# Mutating a Minibinder Against 5-Formyltetrahydrofolate Cyclo-Ligase

The starting design was a 63-residue minibinder modelled against 5-formyltetrahydrofolate cyclo-ligase from Corynebacterium. All structures and outcomes described here were computed and remain untested by experiment.

Target sequence: MSKLVCMETKTECRKRLFAQRKQRALSPTIDELDRRIAANVVQEITRVGSTRVSAYYPTSGEPGGRFLVPTLKQAGFTVFLPLSLDGGQLAWAEYIDDDHMAPGAYNIPEPTTDRVDQLTDAHIDFVIVPALGADRAGHRLGKGGGYYDRLLAANPSIPRAMVVYADEVLEHIPYEAHDTQCDVIITD

Starting design: MANPFVRIEILSPGSRTVYVYRDRHGRELKRVEFGVPPEQSTPEQRAELDAADAEARRRARAR

Modelled complex:
């Protein structure tokens, strides 16, 4: 039986989740949530036995906030952050400290250290995957550029985990056939 | 035919850490909870996680 289901588009879902992140960023509990996320990320990477990690640099309202990268460094990991390239490709550079960061593509902070083009060339052995939302079937709603979908498809053997806030694990999110699923979801 | 897979959701309600193992449809297969901070996990807790992962994968394959 075919039923008409009223579902949000990807664009509508992203807009709503971005708005929720702006509101959550104003909450007096946001630092507690972000610390919990950072700790859970460290625990998962440690459990897997990885030491060289690709991460993201959280901006306003992103999970882990100002604690994600410092917590990874304090745990002893080598941390790489993305450099956005033309054509929806990512390269990587090691994060040293905030004094070695500069605005990059799309005005997102990027390390000023030497660029490495492939995860394998940097011996990155864990990928932290940013997402706006997830569902329990493992679908991920990204920001729309397709960067991580391509990255994960090209590197199927490297352990990965997506990171969202707990209330961003939805009953259903919109997805398309080419969207990459992620098997590990880390929340607060 | 798609291979069965296991999804792991990691949460931190309060001072606890919870691992929830789910099938490809989001149905819970197994749950493990620790009352200690994650960075202080013991070899016994790591063994418990390995056993839970193995059990979850067995349950996913049986479906």
């Amino acid at each position: 039986m075919s039923k008409l289901v009223c579902m949000e588009t990807k664009t509508e879902c992203r807009k709503r989740l971005f708005a929720q992140r702006k509101q959550r960023a104003l909450s007096p509990t946001i630092d507690e949530l972000d610390r919990r996320i950072a700790a859970n990320v460290v625990q998962e990477i440690t459990r897997v036995g990885s030491t060289r990690v690709s991460a993201y640099y959280p901006t306003s309202g992103e999970p882990g906030g100002r604690f994600l990268v410092p917590t990874l460094k304090q745990a002893g990991f080598t941390v790489f952050l993305p450099l956005s390239l033309d054509g929806g490709q990512l390269a990587w550079a090691e994060y040293i400290d905030d004094d070695h960061m500069a605005p990059g593509a799309y005005n997102i902070p990027e390390p000023t250290t030497d660029r490495v083009d492939q995860l394998t060339d940097a011996h990155i052995d864990f990928v932290i995957v940013p997402a706006l939302g997830a569902d329990r079937a493992g679908h991920r709603l990204g920001k729309g550029g397709g960067y991580y979908d391509r990255l994960l498809a090209a590197n199927p053997s490297i352990p990965r985990a997506m990171v969202v806030y707990a209330d961003e694990v939805l009953e259903h999110i919109p997805y398309e056939a080419h969207d990459t699923q992620c098997d590990v979801i880390i929340t607060d | 035919m798609a291979n069965p897979f296991v999804r792991i959701e990691i949460l931190s309600p309060g001072s606890r850490t919870v691992y929830v193992y789910r099938d490809r449809h989001g149905r819970e297969l197994k749950r493990v909870e620790f009352g200690v901070p994650p960075e202080q996990s013991t070899p016994e807790q790591r063994a418990e996680l390995d056993a839970a992962d193995a059990e979850a994968r067995r349950r996913a394959r049986a479906r």

The binder's first strand lay alongside a target strand, with Ile8 and Ile10 forming backbone hydrogen bonds to the target's Asp183, Ile185 and Thr187. Binder Arg7 made a salt bridge with Asp183, and binder Arg22 rested against the target's like-charged Arg136. The binder's Ile10, Ser12 and Pro38 also touched a target helix bearing Arg36, Asn40, Gln43 and Glu44.

Each design was compared with the parent sequence, meaning the best one so far, and only improvements were carried forward.

## Design 1

Binder glutamate 9 was mutated to valine and leucine 49 to aspartate. Glu9 had grazed target Arg136, Val169 and Ile185, while Leu49, in the binder's helix, had grazed target Arg47. The variant was predicted to associate less readily, and the model found no reliable placement for it. Aspartate may have unsettled the helix, but either mutation could have been responsible.

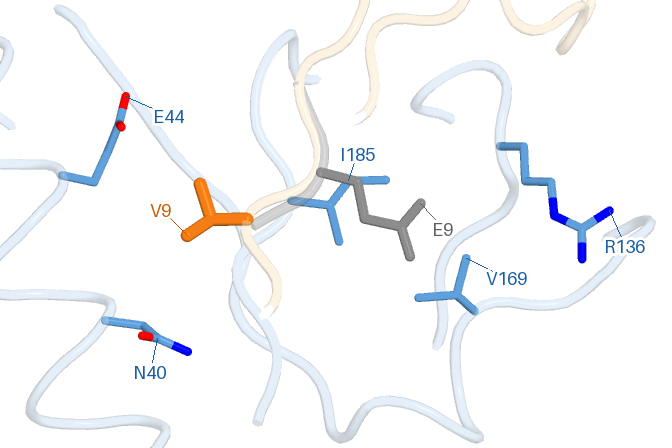
Glutamate 9 to valine, with the old side chain in gray, the new in orange, and target residues including Arg136, Val169 and Ile185 in blue. Throughout, dashed lines are the polar contacts of just the one model drawn; the description keeps to bonds found in a majority of the models.

## Design 2

Binder isoleucine 8, which paired with the target backbone at Asp183 and Ile185 and packed against Val184, was mutated to proline. Predicted engagement with the target faded, and no convincing complex emerged. Proline lacks an amide hydrogen and fits strands poorly, so it probably interrupted the pairing.

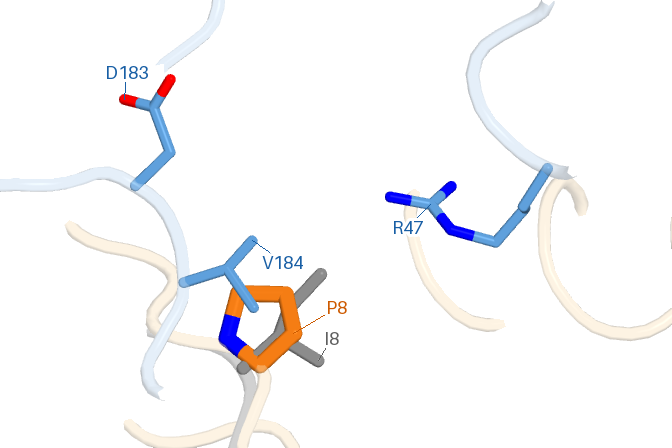
Isoleucine 8 to proline, beside target Arg47, Asp183 and Val184.

## Design 3

Binder arginine 7 was mutated to tryptophan. Besides its salt bridge, this strand residue had hydrogen-bonded to the backbone of target Arg136 and Ala137. The model classed the mutation as affinity-neutral. Trp7 lay against target Arg136, Val169 and Ile185, and binder Asp50 gained a salt bridge to target Arg47, while binder Ile10 and Ser12 gave up some hydrogen bonding. Gains and losses apparently balanced.

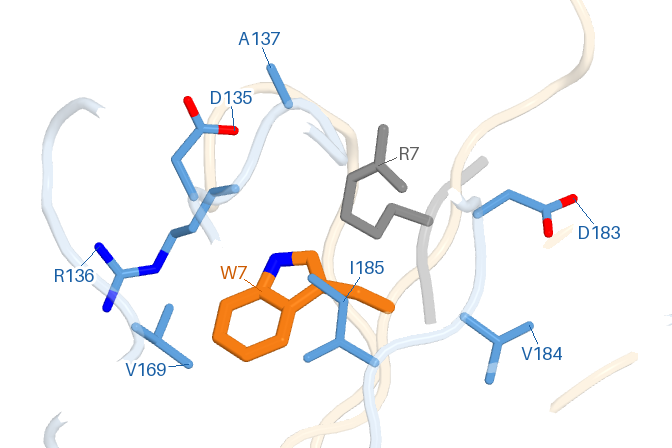
Arginine 7 to tryptophan, among target Arg136, Val169, Asp183 and Ile185.

## Design 4

Binder isoleucine 8, the strand-pairing residue over target Val184, was mutated to phenylalanine. The model expected binding to hold. The binder shifted, and Phe8 exchanged its backbone bonds for packing against target Arg136, Val169 and Ile185. Binder Asn3 and Val6 reached target Asp183 and Ala137, respectively. The larger ring seemed to favor a different but comparable arrangement.

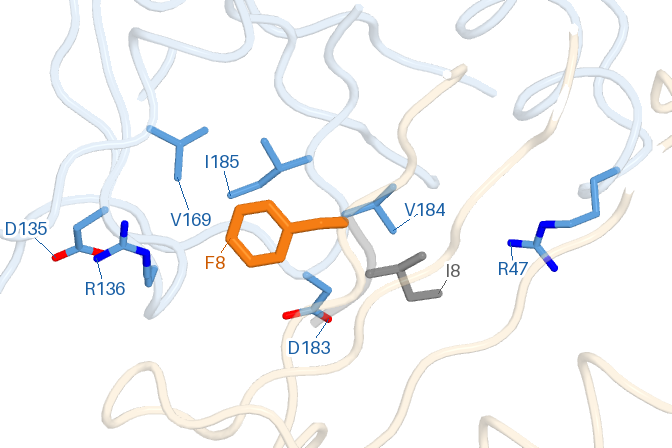
Isoleucine 8 to phenylalanine, with target Arg136, Val169, Val184 and Ile185.

## Design 5

Arginine 22, on the binder's second strand and touching target Arg136, was mutated to aspartate. According to the model, this decreased binding, and no dependable pose remained. Reversing the charge might have been expected to create a salt bridge, so the parent's contacts did not explain the loss.

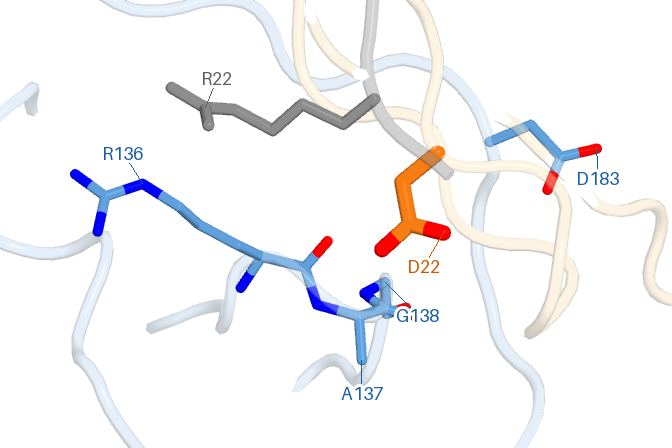
Arginine 22 to aspartate, laid onto the parent's pose near target Arg136, Ala137, Gly138 and Asp183.

## Design 6

Binder arginine 7 was mutated to histidine and isoleucine 10 to tyrosine. Arg7 had bridged to target Asp183, while Ile10 had paired with the target strand and packed against Asn40 and Glu44. The variant was predicted to associate less readily and could not be placed with confidence. Tyrosine may have been too bulky, although its effect was not separated from that of histidine.

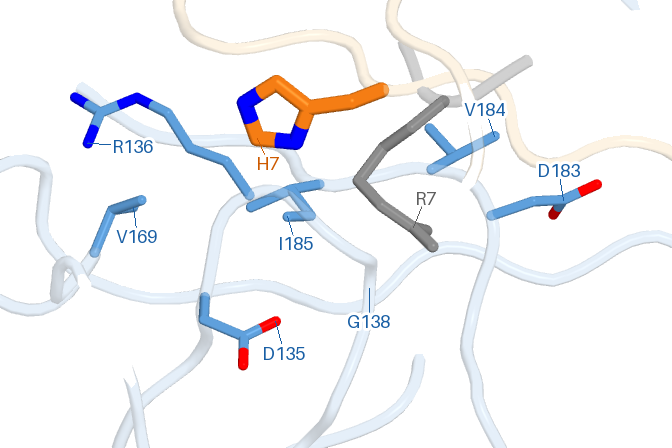
Arginine 7 to histidine, near target Arg136, Gly138, Asp183 and Ile185.

## Design 7

Binder leucine 11, a first-strand residue that brushed target Asn40, Thr187 and Asp188, was mutated to isoleucine. Modelled engagement remained steady. Ile11 touched the same residues just as lightly, suggesting that neither side chain contributed much. New contacts from binder Thr17 and Tyr19 to the target helix brought no net benefit.

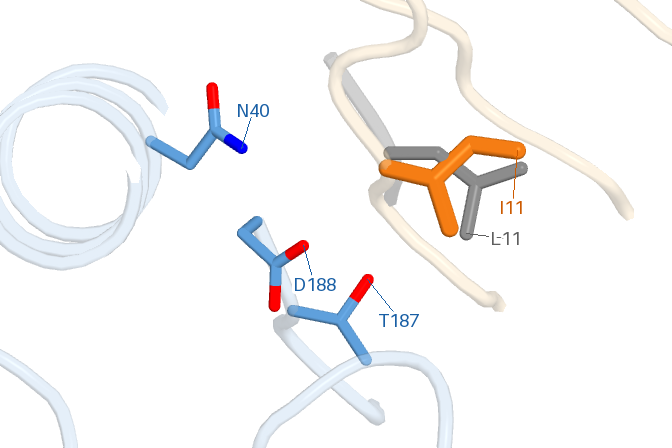
Leucine 11 to isoleucine, beside target Asn40, Thr187 and Asp188.

## Design 8

Binder arginine 22, the like-charged neighbor of target Arg136, was mutated to leucine. The prediction was affinity-neutral. Leu22 still rested on Arg136, while binder Pro38 lost contact with target Gln43. Because removing the charge gained nothing, the repulsion had probably cost little.

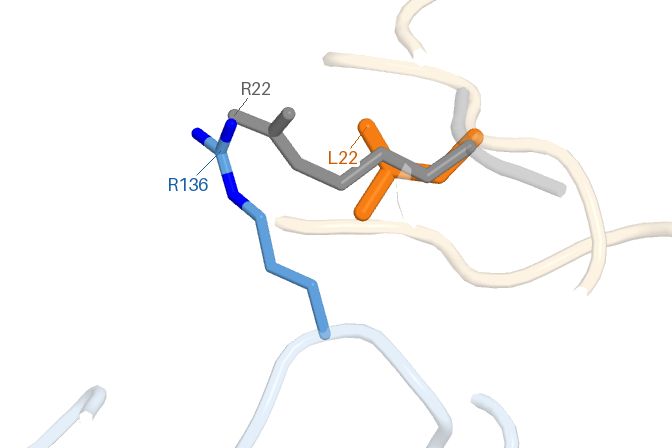
Arginine 22 to leucine, next to target Arg136.

## Design 9

Binder leucine 11, with its marginal contacts to target Asn40, Thr187 and Asp188, was mutated to glycine. The model expected binding to rise, and this design became the parent sequence. Gly11 hydrogen-bonded to the backbone of Asp188, although binder Ile10 lost part of its bonding to Thr187. Glycine's flexibility may have extended the strand pairing in a way that leucine and isoleucine could not.

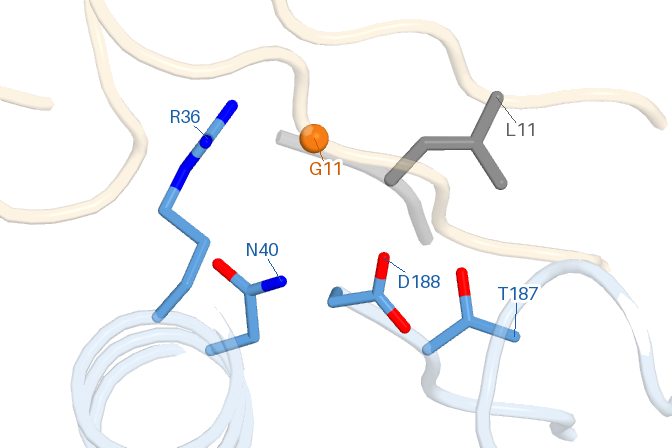
Leucine 11 to glycine, with target Arg36, Asn40, Thr187 and Asp188.

## Design 10

In the binder's loops, arginine 16 was mutated to methionine and arginine 24 to leucine. Arg16 had no persistent target contact, and Arg24 only skimmed target Ala137. Computed binding decreased sharply, leaving no well-defined complex. Such sparse contacts could not account for the loss, which may have involved the binder's fold or overall charge.

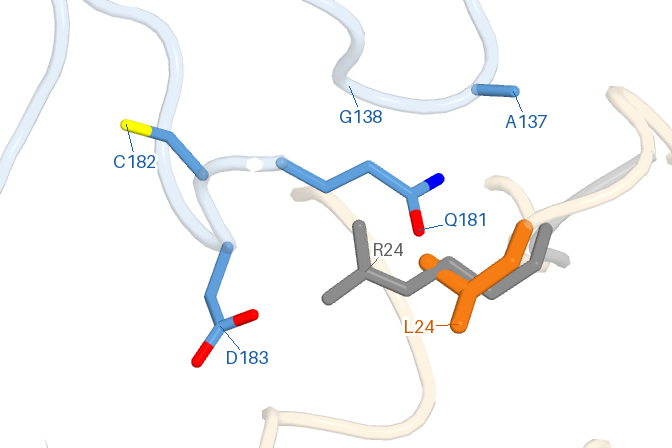
Arginine 24 to leucine, laid onto the parent's pose near target Ala137, Gln181 and Asp183.

## Design 11

Binder arginine 22, still against target Arg136, was mutated to glutamate. The variant was predicted to associate far less readily and had no reliable placement. Both acidic residues had now fared poorly where leucine was tolerated, pointing to negative charge as the difficulty. Repulsion from target Asp183 was one possible cause.

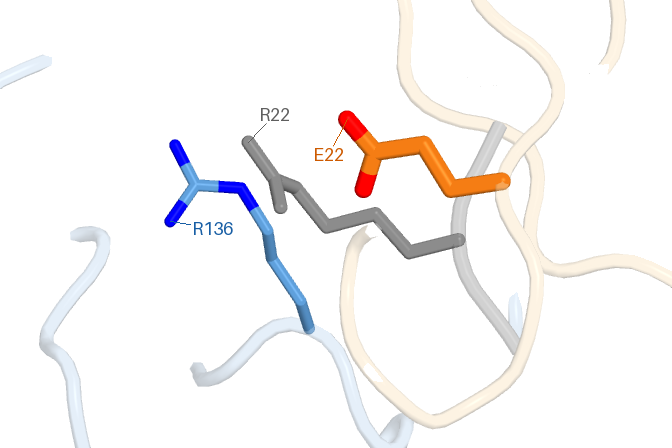
Arginine 22 to glutamate, next to target Arg136.

## Design 12

Arginine 46, a binder helix residue without lasting target contact, was mutated to isoleucine. Predicted engagement intensified, and Ile46 joined Gly11 in the parent sequence. Ile46 packed against target Arg47. Elsewhere, binder Ile8 settled onto target Val184, Ile10 recovered its bond to target Thr187, and Tyr19 hydrogen-bonded to target Glu44. A nonpolar side chain could presumably lie along the aliphatic part of Arg47, where another arginine would be repelled.

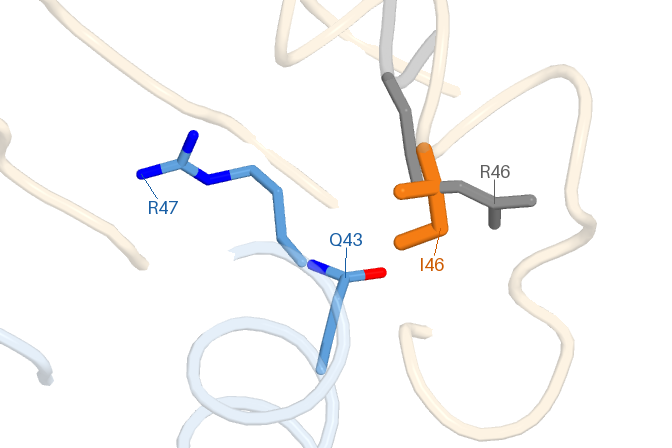
Arginine 46 to isoleucine, facing target Gln43 and Arg47.

## Design 13

Binder isoleucine 8, paired with the target strand and resting on Val184, was mutated to arginine. The model classed this as strongly affinity-reducing. Arg8 kept the backbone bonds and formed a salt bridge with target Glu44, but left Val184 and approached the target's positive Arg47. Binder Arg7 lost its bridge to target Asp183, and binder Tyr19 its bond to Glu44. These costs probably outweighed the new ion pair.

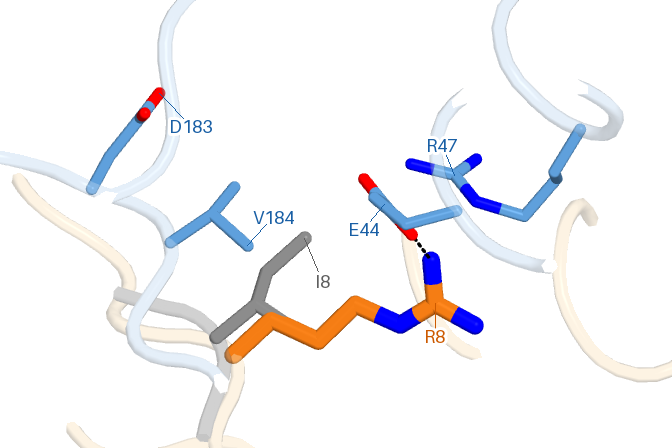
Isoleucine 8 to arginine, among target Glu44, Arg47, Asp183 and Val184.

## Design 14

Binder arginine 7 was mutated to asparagine and tyrosine 19 to valine. Arg7 had bridged to target Asp183 and bonded to the backbone of Arg136, Ala137 and Cys182; Tyr19, on the second strand, had bonded to target Glu44. The model expected binding to rise greatly, and both mutations entered the parent sequence.

Asn7 packed against Arg136 and hydrogen-bonded to the backbone of Asp183, while Val19 made no regular contact. Binder Phe5 now lay on Ala137 and Asp183, and binder Ile46 reached target Thr46. The smaller side chains may have let the binder sit closer, but neither mutation could be credited alone.

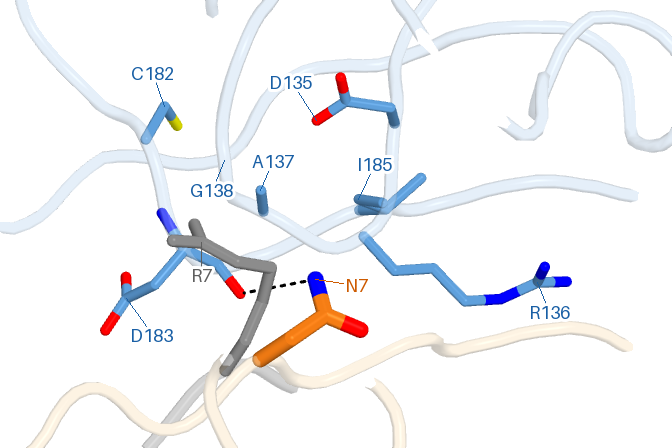
Arginine 7 to asparagine, with target Arg136, Ala137, Cys182 and Asp183.

## Design 15

Binder glutamate 9, which by now formed a salt bridge with target Arg136, was mutated to tryptophan. According to the model, binding decreased. Trp9 hydrogen-bonded to target Thr187, but binder Ile10 lost a bond there, and binder Asn7 and Arg22 no longer packed against Arg136. The glutamate may have held that arginine in place for its neighbors.

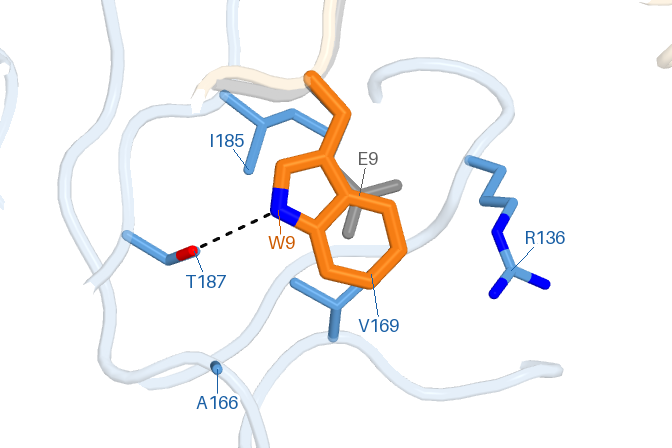
Glutamate 9 to tryptophan, near target Arg136, Val169, Ile185 and Thr187.

## Design 16

Binder isoleucine 10 was mutated to valine and glutamate 39 to aspartate. Ile10 had nestled against target Asn40, Glu44 and Ile186, and Glu39, in a loop, against target Ala39. The variant was predicted to associate far less readily. Val10 kept the strand pairing but lost Glu44, Asp39 scarcely reached Ala39, and binder Asn7, Ser12 and Ile46 also lost contacts. Together, these small truncations appeared to loosen much of the interface.

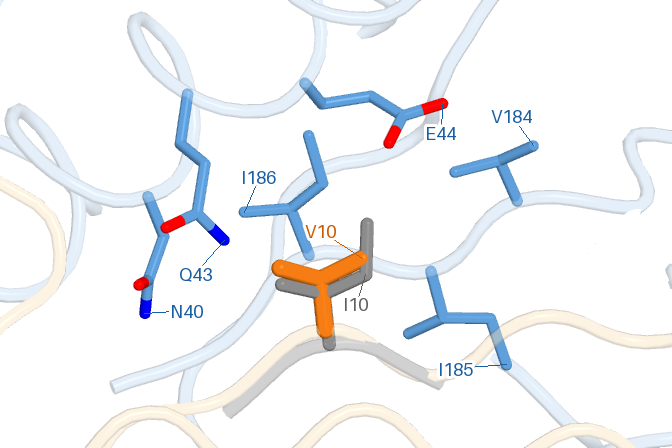
Isoleucine 10 to valine, with target Asn40, Glu44, Ile185 and Ile186.

## Design 17

Binder valine 6 was mutated to leucine and aspartate 53 to alanine. Val6, in a loop, had grazed target Asp183, while Asp53, in the helix, had formed a salt bridge with target Arg47. Predicted engagement faded markedly. Leu6 remained peripheral, Ala53 made no stable contact, and binder Glu39 and Asp50 lost packing against the target helix. The missing salt bridge was the likelier cause, although it was not tested alone.

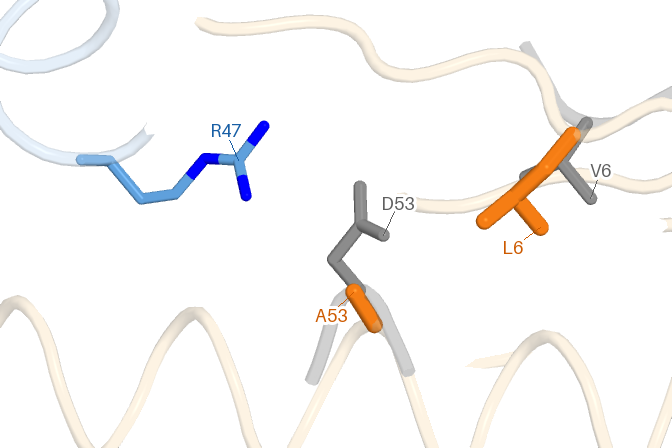
Aspartate 53 to alanine and valine 6 to leucine, shown with target Arg47.

## Design 18

Binder isoleucine 46, which lay against target Thr46 and Arg47, was mutated to glycine. The model expected binding to fall steeply and could not settle on a complex. Lost packing was probably only part of the reason, since earlier designs had docked with an arginine here that made no steady contact. Glycine may also have destabilized the binder's helix.

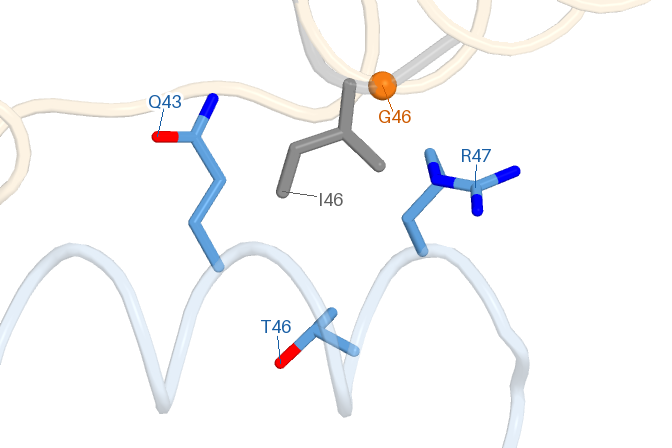
Isoleucine 46 to glycine, facing target Gln43, Thr46 and Arg47.

## The final design

Design 14 was the best overall, with a confidently modelled interface and far better predicted binding than the start. It carried leucine 11 to glycine, arginine 46 to isoleucine, arginine 7 to asparagine and tyrosine 19 to valine.

Final sequence: MANPFVNIEIGSPGSRTVVVYRDRHGRELKRVEFGVPPEQSTPEQIAELDAADAEARRRARAR

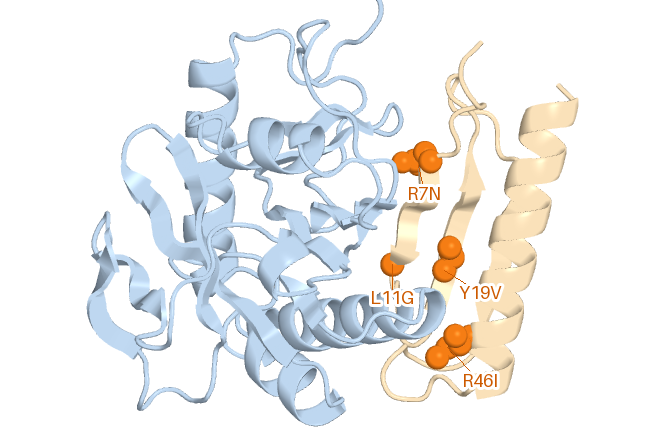
The final complex, with the target in pale blue, the binder in pale orange, and side chains that differ from the start as orange spheres.

## What the target wanted from a binder

The predictions favored a binder strand paired with the target backbone from Asp183 to Asp188. Isoleucine suited binder positions 8 and 10, covering target Val184 and Ile186, and glycine at 11 extended the pairing. Target Arg136 was best served by an acidic binder residue at 9 and by asparagine at 7, the latter tested only alongside valine at 19.

A second patch centered on target Arg47. Here the predictions favored a binder helix offering nonpolar side chains at 46 and 49 and carboxylates at 50 and 53, matching both the arginine's aliphatic stem and its charged tip.

The predictions argued against proline or arginine at binder position 8, tryptophan at 9, acids at 22 and glycine at 46. Replacing the binder's Ile10, Leu49, Asp53 or loop arginines 16 and 24 also looked unfavorable, although that evidence came only from paired mutations.